The surface that matters here is a groove on Prp, the ribosomal processing cysteine protease from Erysipelotrichaceae. Helices line one side, strands and a loop the other. Its middle is largely greasy, with acidic residues along the helical side. The binder is a nanobody that covers this groove with all three of its CDR loops. Every structure below is a computed model, and whether a swap strengthens, weakens or preserves binding is likewise a computed judgment, not a measurement.

Target, Prp: MIYVYLNQKDRQIGSVKITGHADSTTETLDLVCAEVSAVSVGILNAIDTLCEGSCLIQMESGFVSIEVQSNSDTLQIILKTLVIQLETIINTNKKYIKMIRREV

Starting nanobody: QVQLVESGGGLVQPGGSLRLSCAASGSRSILARMGWYRQAPGEQRESVASMVLFGATNYADSVKGRFTISRDNAKNTVALQMNSLKPEDTAVYYCHAQYLRRGEAFDYWGQGTQVTVSS

Modelled complex:
Amino acid sequence: MIYVYLNQKDRQIGSVKITGHADSTTETLDLVCAEVSAVSVGILNAIDTLCEGSCLIQMESGFVSIEVQSNSDTLQIILKTLVIQLETIINTNKKYIKMIRREV
Amino acid sequence: QVQLVESGGGLVQPGGSLRLSCAASGSRSILARMGWYRQAPGEQRESVASMVLFGATNYADSVKGRFTISRDNAKNTVALQMNSLKPEDTAVYYCHAQYLRRGEAFDYWGQGTQVTVSS
């Protein structure tokens, strides 16, 4: 099971946290974890390229945390794109990935 | 500069087990993938096992069910548990890591560790 934790205020994203990992006993969960890995790494690379230094980023096996430090319109577009991509994966894989939204 | 340090190779009898370990040090770049390749004398280097950020794995058909890749939390370390070893598994095993930075991919390789499976 993968969990996506999204904190936002007035439609501005403050943080995105993704936790979980593939269970080697389930091919569908393995594919979902591959998709989430690709999307996560790609967005981290986009932040590093287009908005360097804007976020406090933590990465570990089965964990990504993105916390906004220096907000911008460009950064918000990138983060909203991440959320849209994750929602796209969720829409066809509801048994394996969930999003938890918090308005702060 | 990323440096990969491998350990755990050696000589083992058929049916035995070994555990390889690889630690990555250096860069704060985005770690996209870690894994293991091997090369036997006179053969091409081949992928053995790899793991991505959320734990999805890929294995060569010849090692499925016998080898298990795992990743140590927060240490950028990957391990390969090799069970039911066969003479055909004899090779130099190389740790591999792929990092991303500012739109580019960088591949790093360890120096290799010898695994020999022999009676």

Residues are numbered sequentially along each chain as shown, not by an antibody scheme.

In the starting model, F54 of CDR2 sits deepest, against the target's I18, T19, C33, V36, S37, G62, F63 and V64. Its backbone also hydrogen-bonds to A22 and S37. Beside it, L53 covers V41, M59 and V64, and A56 rests on D30, C33 and A34. From CDR1, I30 reaches V41, L44, N45 and M59. In CDR3, R101 and R102 form salt bridges with E52, while the backbone of G103 hydrogen-bonds to N45 and T49. This start is the first incumbent.

## Design 1: L31P, F54Y, R101P

This triple swap is predicted to impair binding severely, so the incumbent stays. Before it, L31 only grazes the target's V41 and M59, F54 fills the greasy pocket, and R101 pairs with E52. Afterwards the model settles on no reliable placement, so the new contacts can't be read. Losing the R101 charge opposite E52 probably hurts, but the three swaps can't be separated.

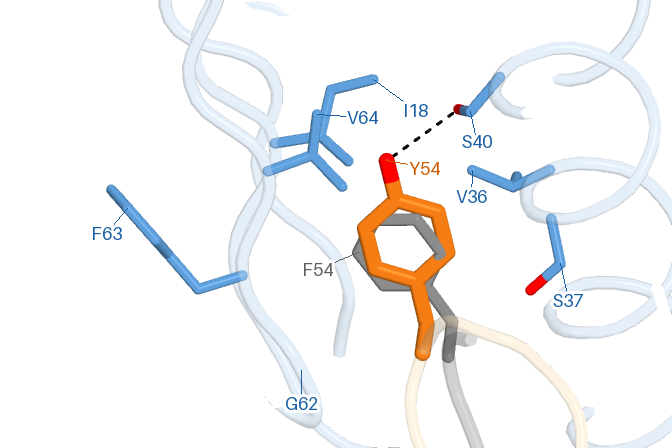
Close-up of F54Y, with the target's I18, V36, S37, S40, G62, F63 and V64. Dashes in these pictures mark polar contacts in a single prediction; the text counts only contacts that most of the models share.

## Design 2: L53M, F54G

Both swaps fall in CDR2, and the pair scores far below the incumbent, which is kept. L53 gives up a side chain lying on V41, M59 and V64 for a longer, more flexible one. F54 gives up its side chain altogether. The binding pose becomes uncertain. A likely reason is that glycine leaves the pocket around C33, V36 and F63 unfilled, though L53M may contribute.

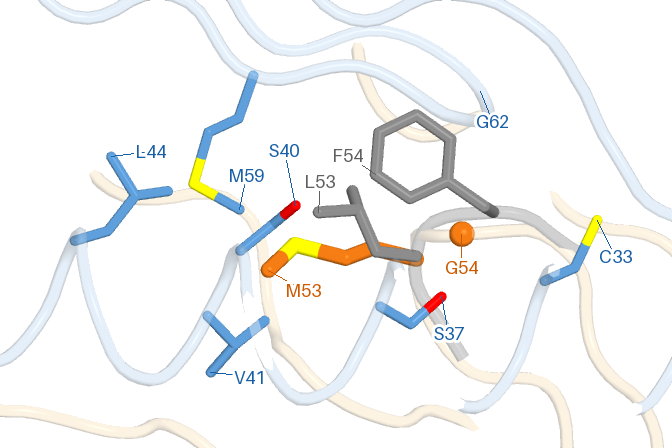
Close-up of L53M and F54G laid onto the earlier pose, with the target's C33, S37, S40, V41, L44, M59 and G62.

## Design 3: G103P

This single CDR3 swap is strongly disfavored by the calculation; the incumbent holds. The backbone of G103 hydrogen-bonds to the target's N45 and T49, and P103 keeps no lasting contact with the target. The damage spreads to CDR1, where I30 loses V41, L44 and N45. Proline's ring stiffens the backbone and limits its hydrogen bonding, which plausibly explains the loss.

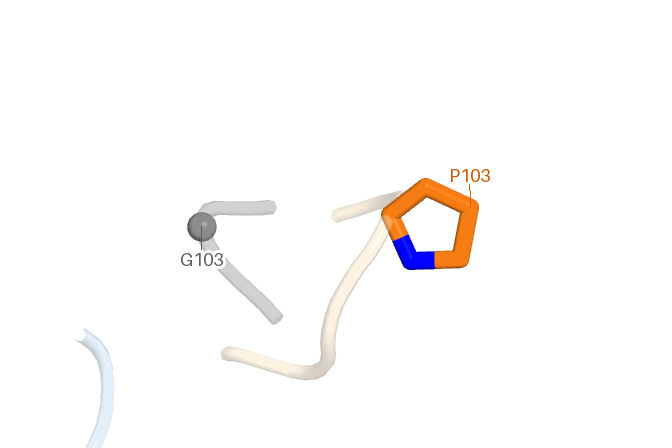
Close-up of G103P, with the old binder laid onto the new pose and no target residue close enough to be drawn.

## Design 4: L31F, R101K, R102T

Here the swaps enlarge one CDR1 side chain and change both CDR3 arginines, and the design is predicted to bind much worse. The incumbent remains. R101 and R102 both pair with the target's E52, and R102 also lies against D48. K101 keeps a positive charge, but T102 has none, so a weaker match to this acidic patch is a reasonable suspicion. The model gives no dependable pose to confirm it, and F31 may share the blame.

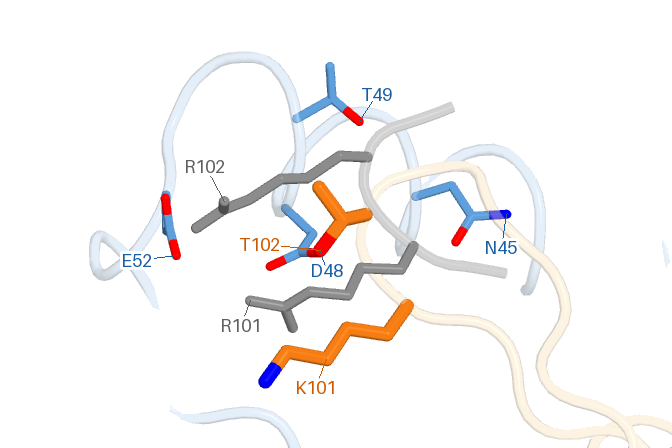
Close-up of R101K and R102T, with the target's N45, D48, T49 and E52.

## Design 5: G55Y, R102E

One swap adds a large ring in CDR2, the other reverses a charge in CDR3. Together they are predicted to diminish binding greatly, and the incumbent is retained. G55 merely brushes the target's A22 and D30, whereas R102 forms a salt bridge with E52. Putting E102 near E52 and D48 should replace attraction with repulsion. The pose is lost, however, and Y55 could be equally responsible.

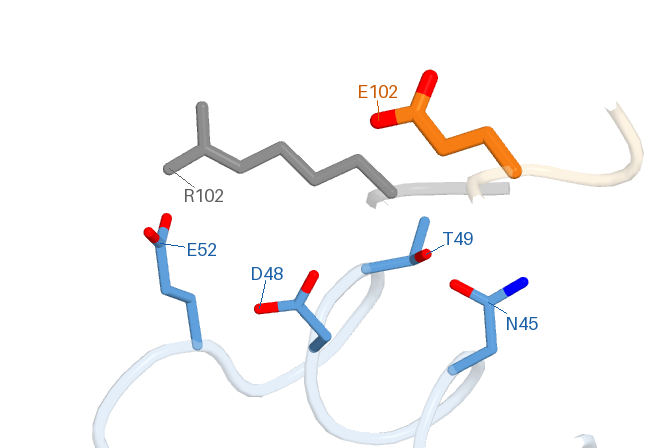
Close-up of R102E laid onto the earlier pose, with the target's N45, D48, T49 and E52.

## Design 6: I30L

Leucine has the same size and greasiness as isoleucine but a different shape. The swap scores below the incumbent, by a plain rather than a drastic margin, and is not carried forward. I30 touches the target's V41, L44, N45 and M59; L30 keeps only L44 and N45. In CDR2, L53 gains S37 while F54 loses F63. The shape of the side chain seems to matter here, not just its greasiness.

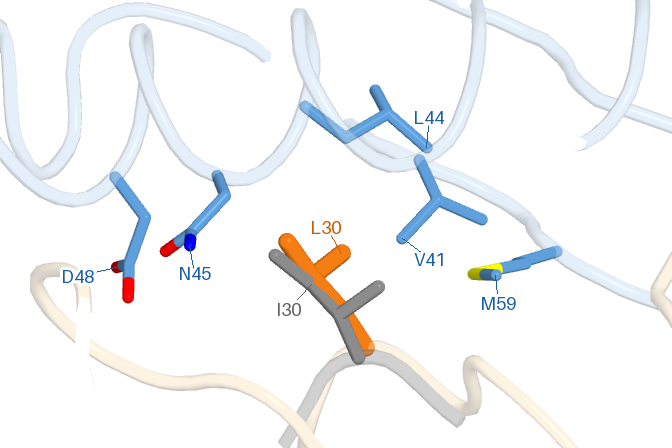
Close-up of I30L, with the target's V41, L44, N45, D48 and M59.

## Design 7: A32Q, M34T

This CDR1 pair is predicted to improve binding, and it becomes the new incumbent. A32 only skims the target's V41, while the longer Q32 lies firmly against it. Position 34 has no lasting target contact before or after. Away from the swaps, framework residue N73 now rests on E60 and S61, and its side chain hydrogen-bonds to the backbone of S61. Q32's extra reach may help, but the pair was tried together, so neither swap earns sole credit.

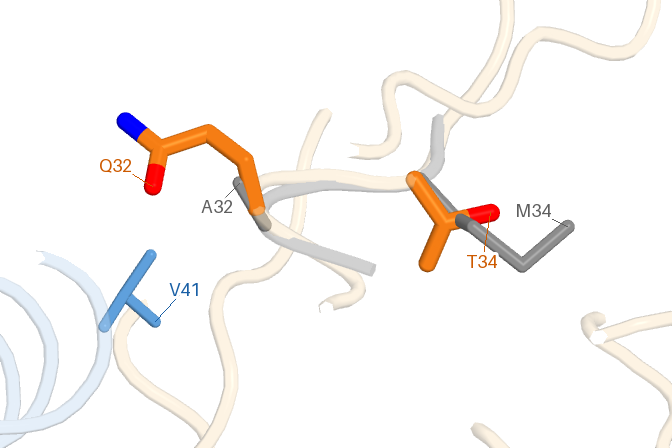
Close-up of A32Q and M34T, with the target's V41.

## Design 8: F54Y, G55H, R102A

Built on the new incumbent, this triple swap is predicted to impair binding badly and is dropped. F54 occupies the greasy pocket, G55 skirts H21, A22 and D30, and R102 pairs with the target's E52. A102 can't form that salt bridge, a probable cost. With no trustworthy pose, the effects of Y54 and H55 stay tangled with it.

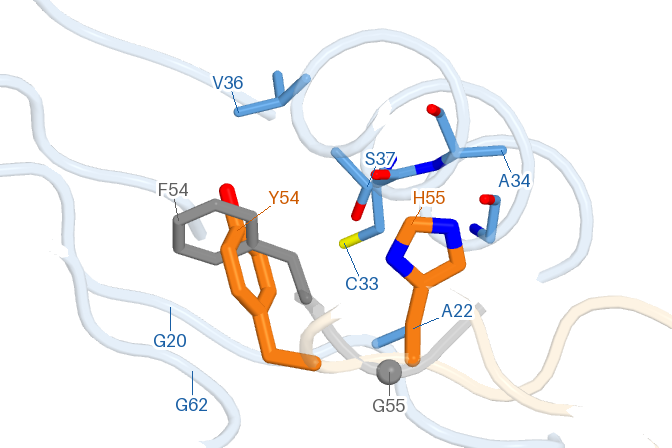
Close-up of F54Y and G55H laid onto the earlier pose, with the target's G20, A22, D30, C33, A34, V36, S37 and G62.

## Design 9: L31P, G55L

The calculation strongly disfavors this pair, leaving the incumbent in place. L31 has only light contact with the target's V41 and M59, and G55 similarly light contact with H21, A22 and D30. Neither is a major contact, yet the modelled pose falls apart. L55 may be too bulky for a spot that holds glycine, while P31 may disturb its loop; the data don't separate them.

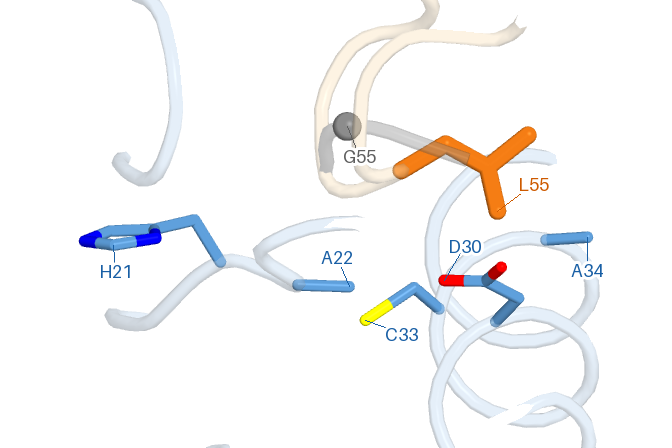
Close-up of G55L, with the target's H21, A22, D30, C33 and A34.

## Design 10: G103N

Asparagine at this CDR3 position is predicted to boost binding, and the design becomes the incumbent. The backbone hydrogen bonds to the target's N45 and T49 survive, and N103 adds a further hydrogen bond to N45. The price is small: L100 no longer rests on V41. The likely gain is a polar side chain meeting a polar partner without disturbing the backbone.

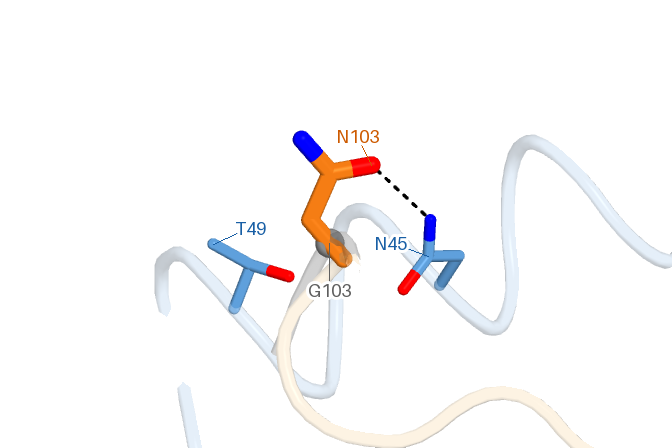
Close-up of G103N, with the target's N45 and T49.

## Design 11: Q32A, A56G

One swap restores the original A32, and the other trims CDR2. The pair is predicted to bind worse than the incumbent, which stays. A32 falls back to a glancing contact with the target's V41. A56 rests on D30, C33 and A34, but G56 only grazes D30 and C33. L53 also loses V41. Less side chain at both positions probably means less contact, with the shares unknown.

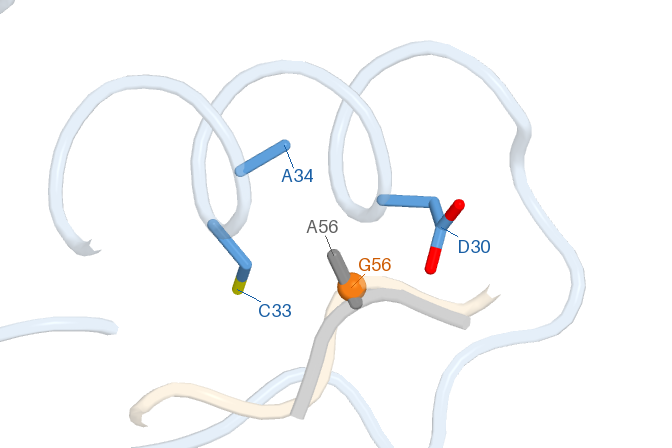
Close-up of A56G, with the target's D30, C33 and A34.

## Design 12: V52T, L53F, A56G

Three neighboring CDR2 residues change at once, and the result scores far below the incumbent, so none is kept. V52 touches the target's S37, L53 covers V41, M59 and V64, and A56 sits on D30, C33 and A34. The new pose is unreliable. F53 stays greasy but is larger, so poor fit is a fair guess, though not one this trio can prove.

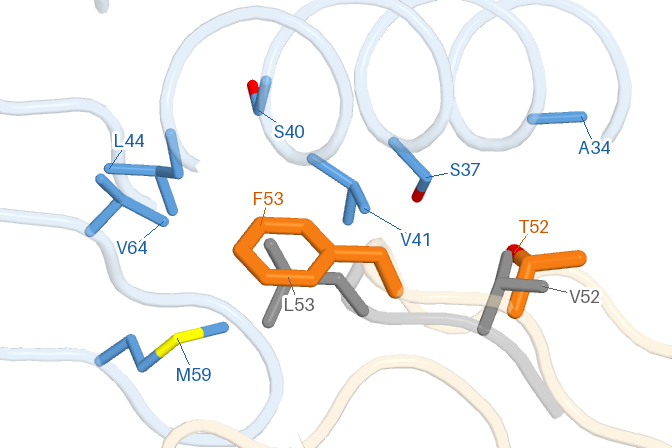
Close-up of V52T and L53F laid onto the earlier pose, with the target's A34, S37, S40, V41, L44, M59 and V64.

## Design 13: I30L, L31Q, F54Y

This combination is predicted to diminish binding sharply, and the incumbent is unchanged. I30 now also reaches D48, besides V41, L44, N45 and M59. F54 still fills its pocket. Tyrosine adds a polar hydroxyl to a largely greasy site, a possible penalty. L30 and Q31 change alongside it, and no firm pose emerges to divide the blame.

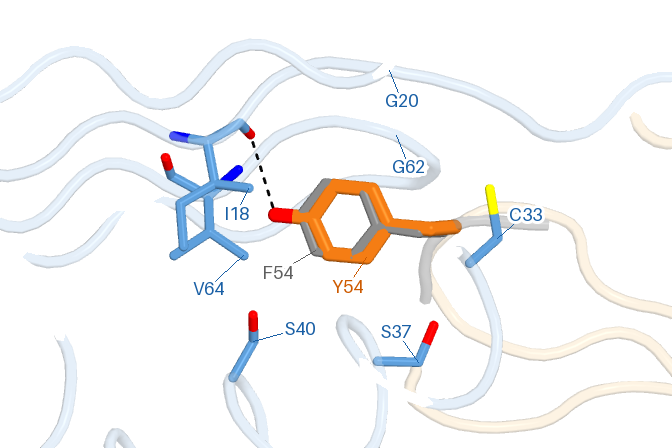
Close-up of F54Y, with the target's I18, G20, C33, S37, S40, G62 and V64.

## Design 14: I30G, R101Y, R102S

Here CDR1 loses a greasy side chain and CDR3 loses two positive charges. The design is predicted to bind far worse, and the incumbent survives. R101 makes salt bridges with both D48 and E52 of the target, and R102 makes one with E52. Y101 and S102 can't replace them, which probably matters, as may the space left by G30. The model can't place the result with confidence.

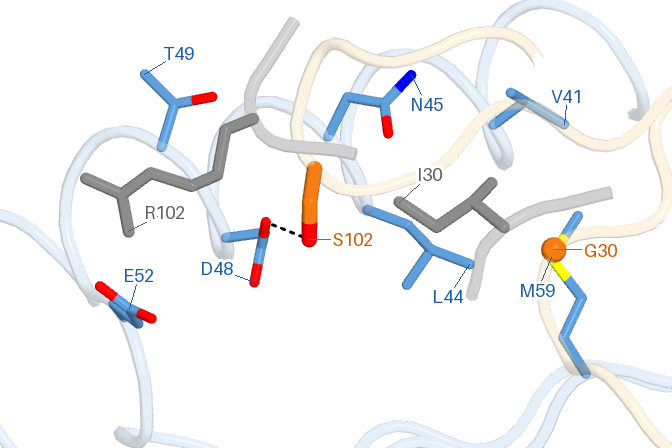
Close-up of I30G and R102S, with the target's V41, L44, N45, D48, T49, E52 and M59.

## Design 15: R102I

This time R102 changes alone, and the swap is predicted to impair binding severely. The incumbent stays. R102 has a salt bridge with the target's E52 and a backbone hydrogen bond to D48. I102 is sizeable but uncharged, so it can't keep the salt bridge. That loss is the simplest explanation, although the variant's own pose is too uncertain to inspect.

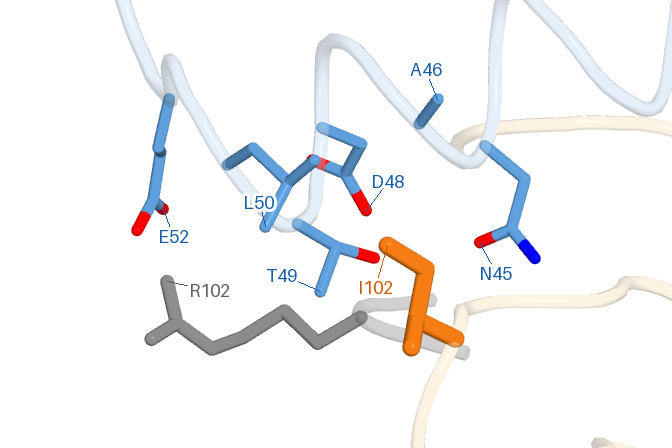
Close-up of R102I laid onto the earlier pose, with the target's N45, A46, D48, T49, L50 and E52.

## Design 16: R28G, R33E, E104R

Two CDR1 arginines and one CDR3 glutamate change, and the trio is favored by the calculation. It becomes the incumbent. None of the three positions has a lasting target contact before or after, and no other contact shifts. The contacts therefore don't explain the gain, nor do they show which swap matters.

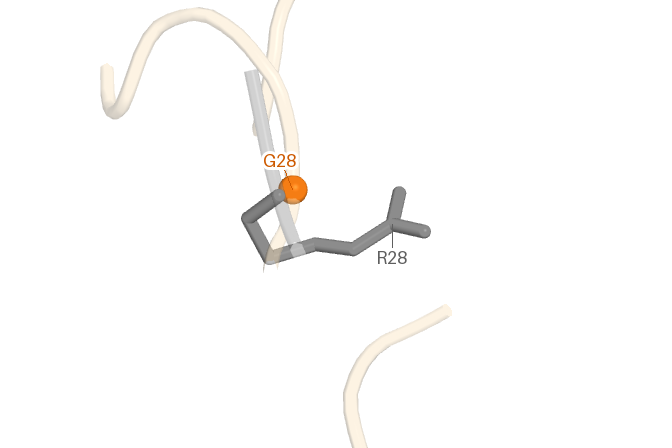
Close-up of R28G, with no target residue close enough to be drawn.

## Design 17: I30T, L31F, L100Y

This trio scores far below the incumbent and is set aside. T30 trades the helix residues V41, L44, N45 and D48 for E60, keeping M59. F31 has no lasting contact, and Y100 merely skims V41 and N45, where L100 rested on N45. L53 loses V41, and N73 no longer lies on E60 or S61. New contacts from M51 to H21, Y99 to M59 and R102's backbone to N45 don't compensate. Threonine's smaller, more polar side chain probably suits the greasy patch less well.

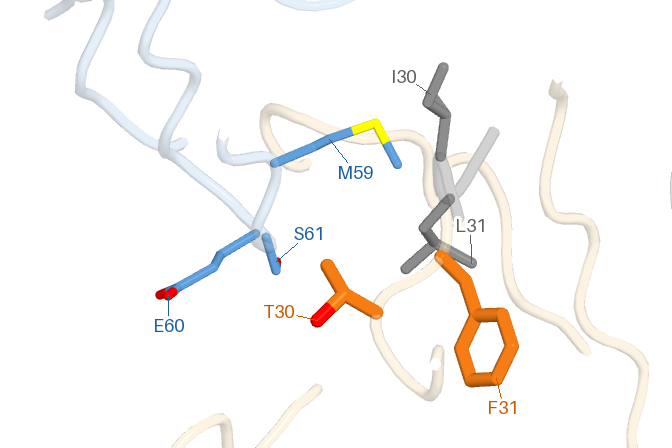
Close-up of I30T and L31F, with the old binder laid onto the new pose and the target's M59, E60 and S61.

## Design 18: L53K

Lysine alone at this CDR2 position is predicted to impair binding greatly, so the incumbent holds. L53 lies against the target's V41, M59 and V64, and its backbone hydrogen-bonds to G62. K53 brings a positive charge to that greasy surface, which is likely to be unfavorable. No reliable pose shows where the lysine goes.

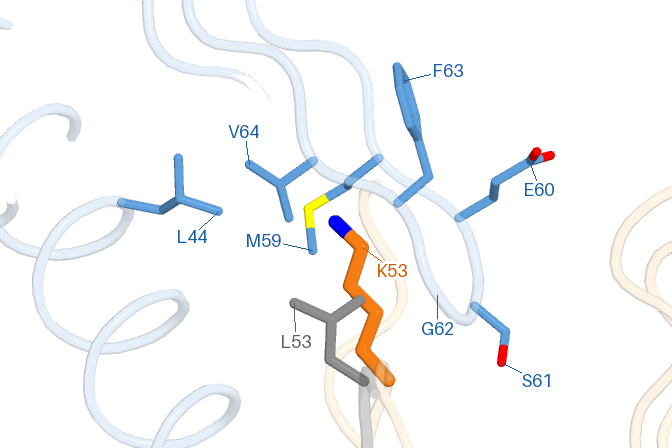
Close-up of L53K laid onto the earlier pose, with the target's L44, M59, E60, S61, G62, F63 and V64.

## Design 19: G55F

A large aromatic ring replaces glycine, and the swap is strongly disfavored by the calculation. The incumbent is kept. F55 only grazes A22, D23, D30, C33 and S37 of the target. Meanwhile V52 loses S37, and A56 loses D30 and C33. The ring's bulk probably displaces its neighbors without earning firm contact of its own.

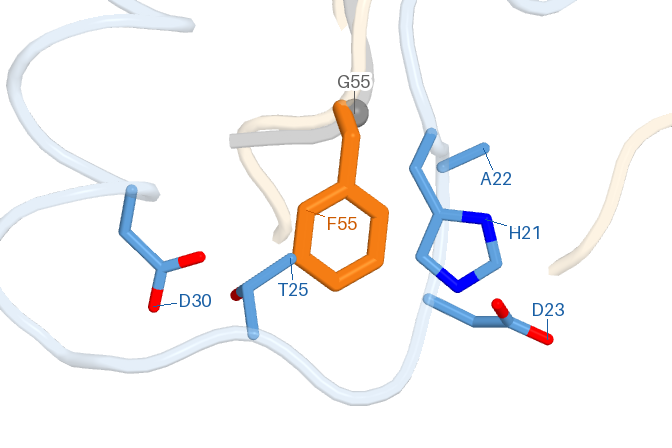
Close-up of G55F, with the target's H21, A22, D23, T25 and D30.

## The best design, and what this target wants

The overall best is the design carrying A32Q, M34T, G103N, R28G, R33E and E104R. It is predicted to bind far better than the start.

Final nanobody: QVQLVESGGGLVQPGGSLRLSCAASGSGSILQETGWYRQAPGEQRESVASMVLFGATNYADSVKGRFTISRDNAKNTVALQMNSLKPEDTAVYYCHAQYLRRNRAFDYWGQGTQVTVSS

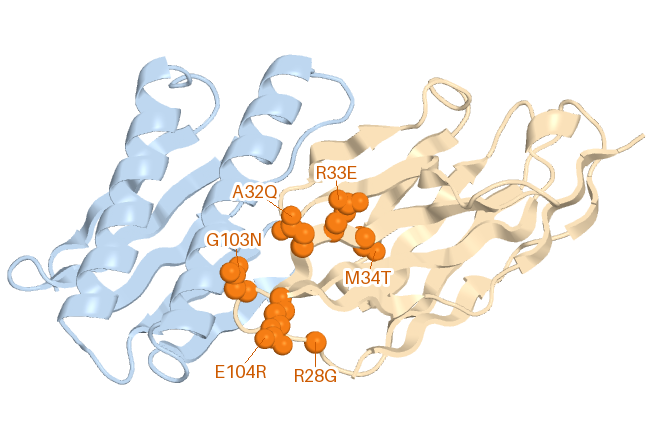
The whole final complex, with the target pale blue, the binder pale orange, and the side chains that differ from the start as orange spheres.

The predictions favor a greasy CDR2 tip. F54 fills the pocket between C33, V36, F63 and V64 of the target, and every design that changes it fares much worse, though always with other swaps present. L53 covers V41, M59 and V64; lysine there is costly on its own, while methionine and phenylalanine were tried only in company. G55 is best left as glycine: phenylalanine alone is strongly disfavored, and designs with tyrosine, histidine or leucine also do badly. A56 appears useful, but its trimming to glycine was never tested alone.

In CDR1, I30 suits the patch around V41, L44 and M59, and even leucine is a step down. Q32 adds contact with V41, but its benefit is not separated from that of T34.

In CDR3, the predictions favor a positive charge at position 102, facing the target's E52. Isoleucine alone costs a great deal, and every other replacement appears in a much weaker design. R101 also pairs with D48 and E52, but its own importance remains unresolved. At position 103, asparagine is favored over glycine, while proline is best avoided.

The gain from G28, E33 and R104 is a reminder that contacts don't account for everything. Overall, the predictions favor filling the greasy groove, matching its acidic edge with positive charge, and keeping bulk away from position 55.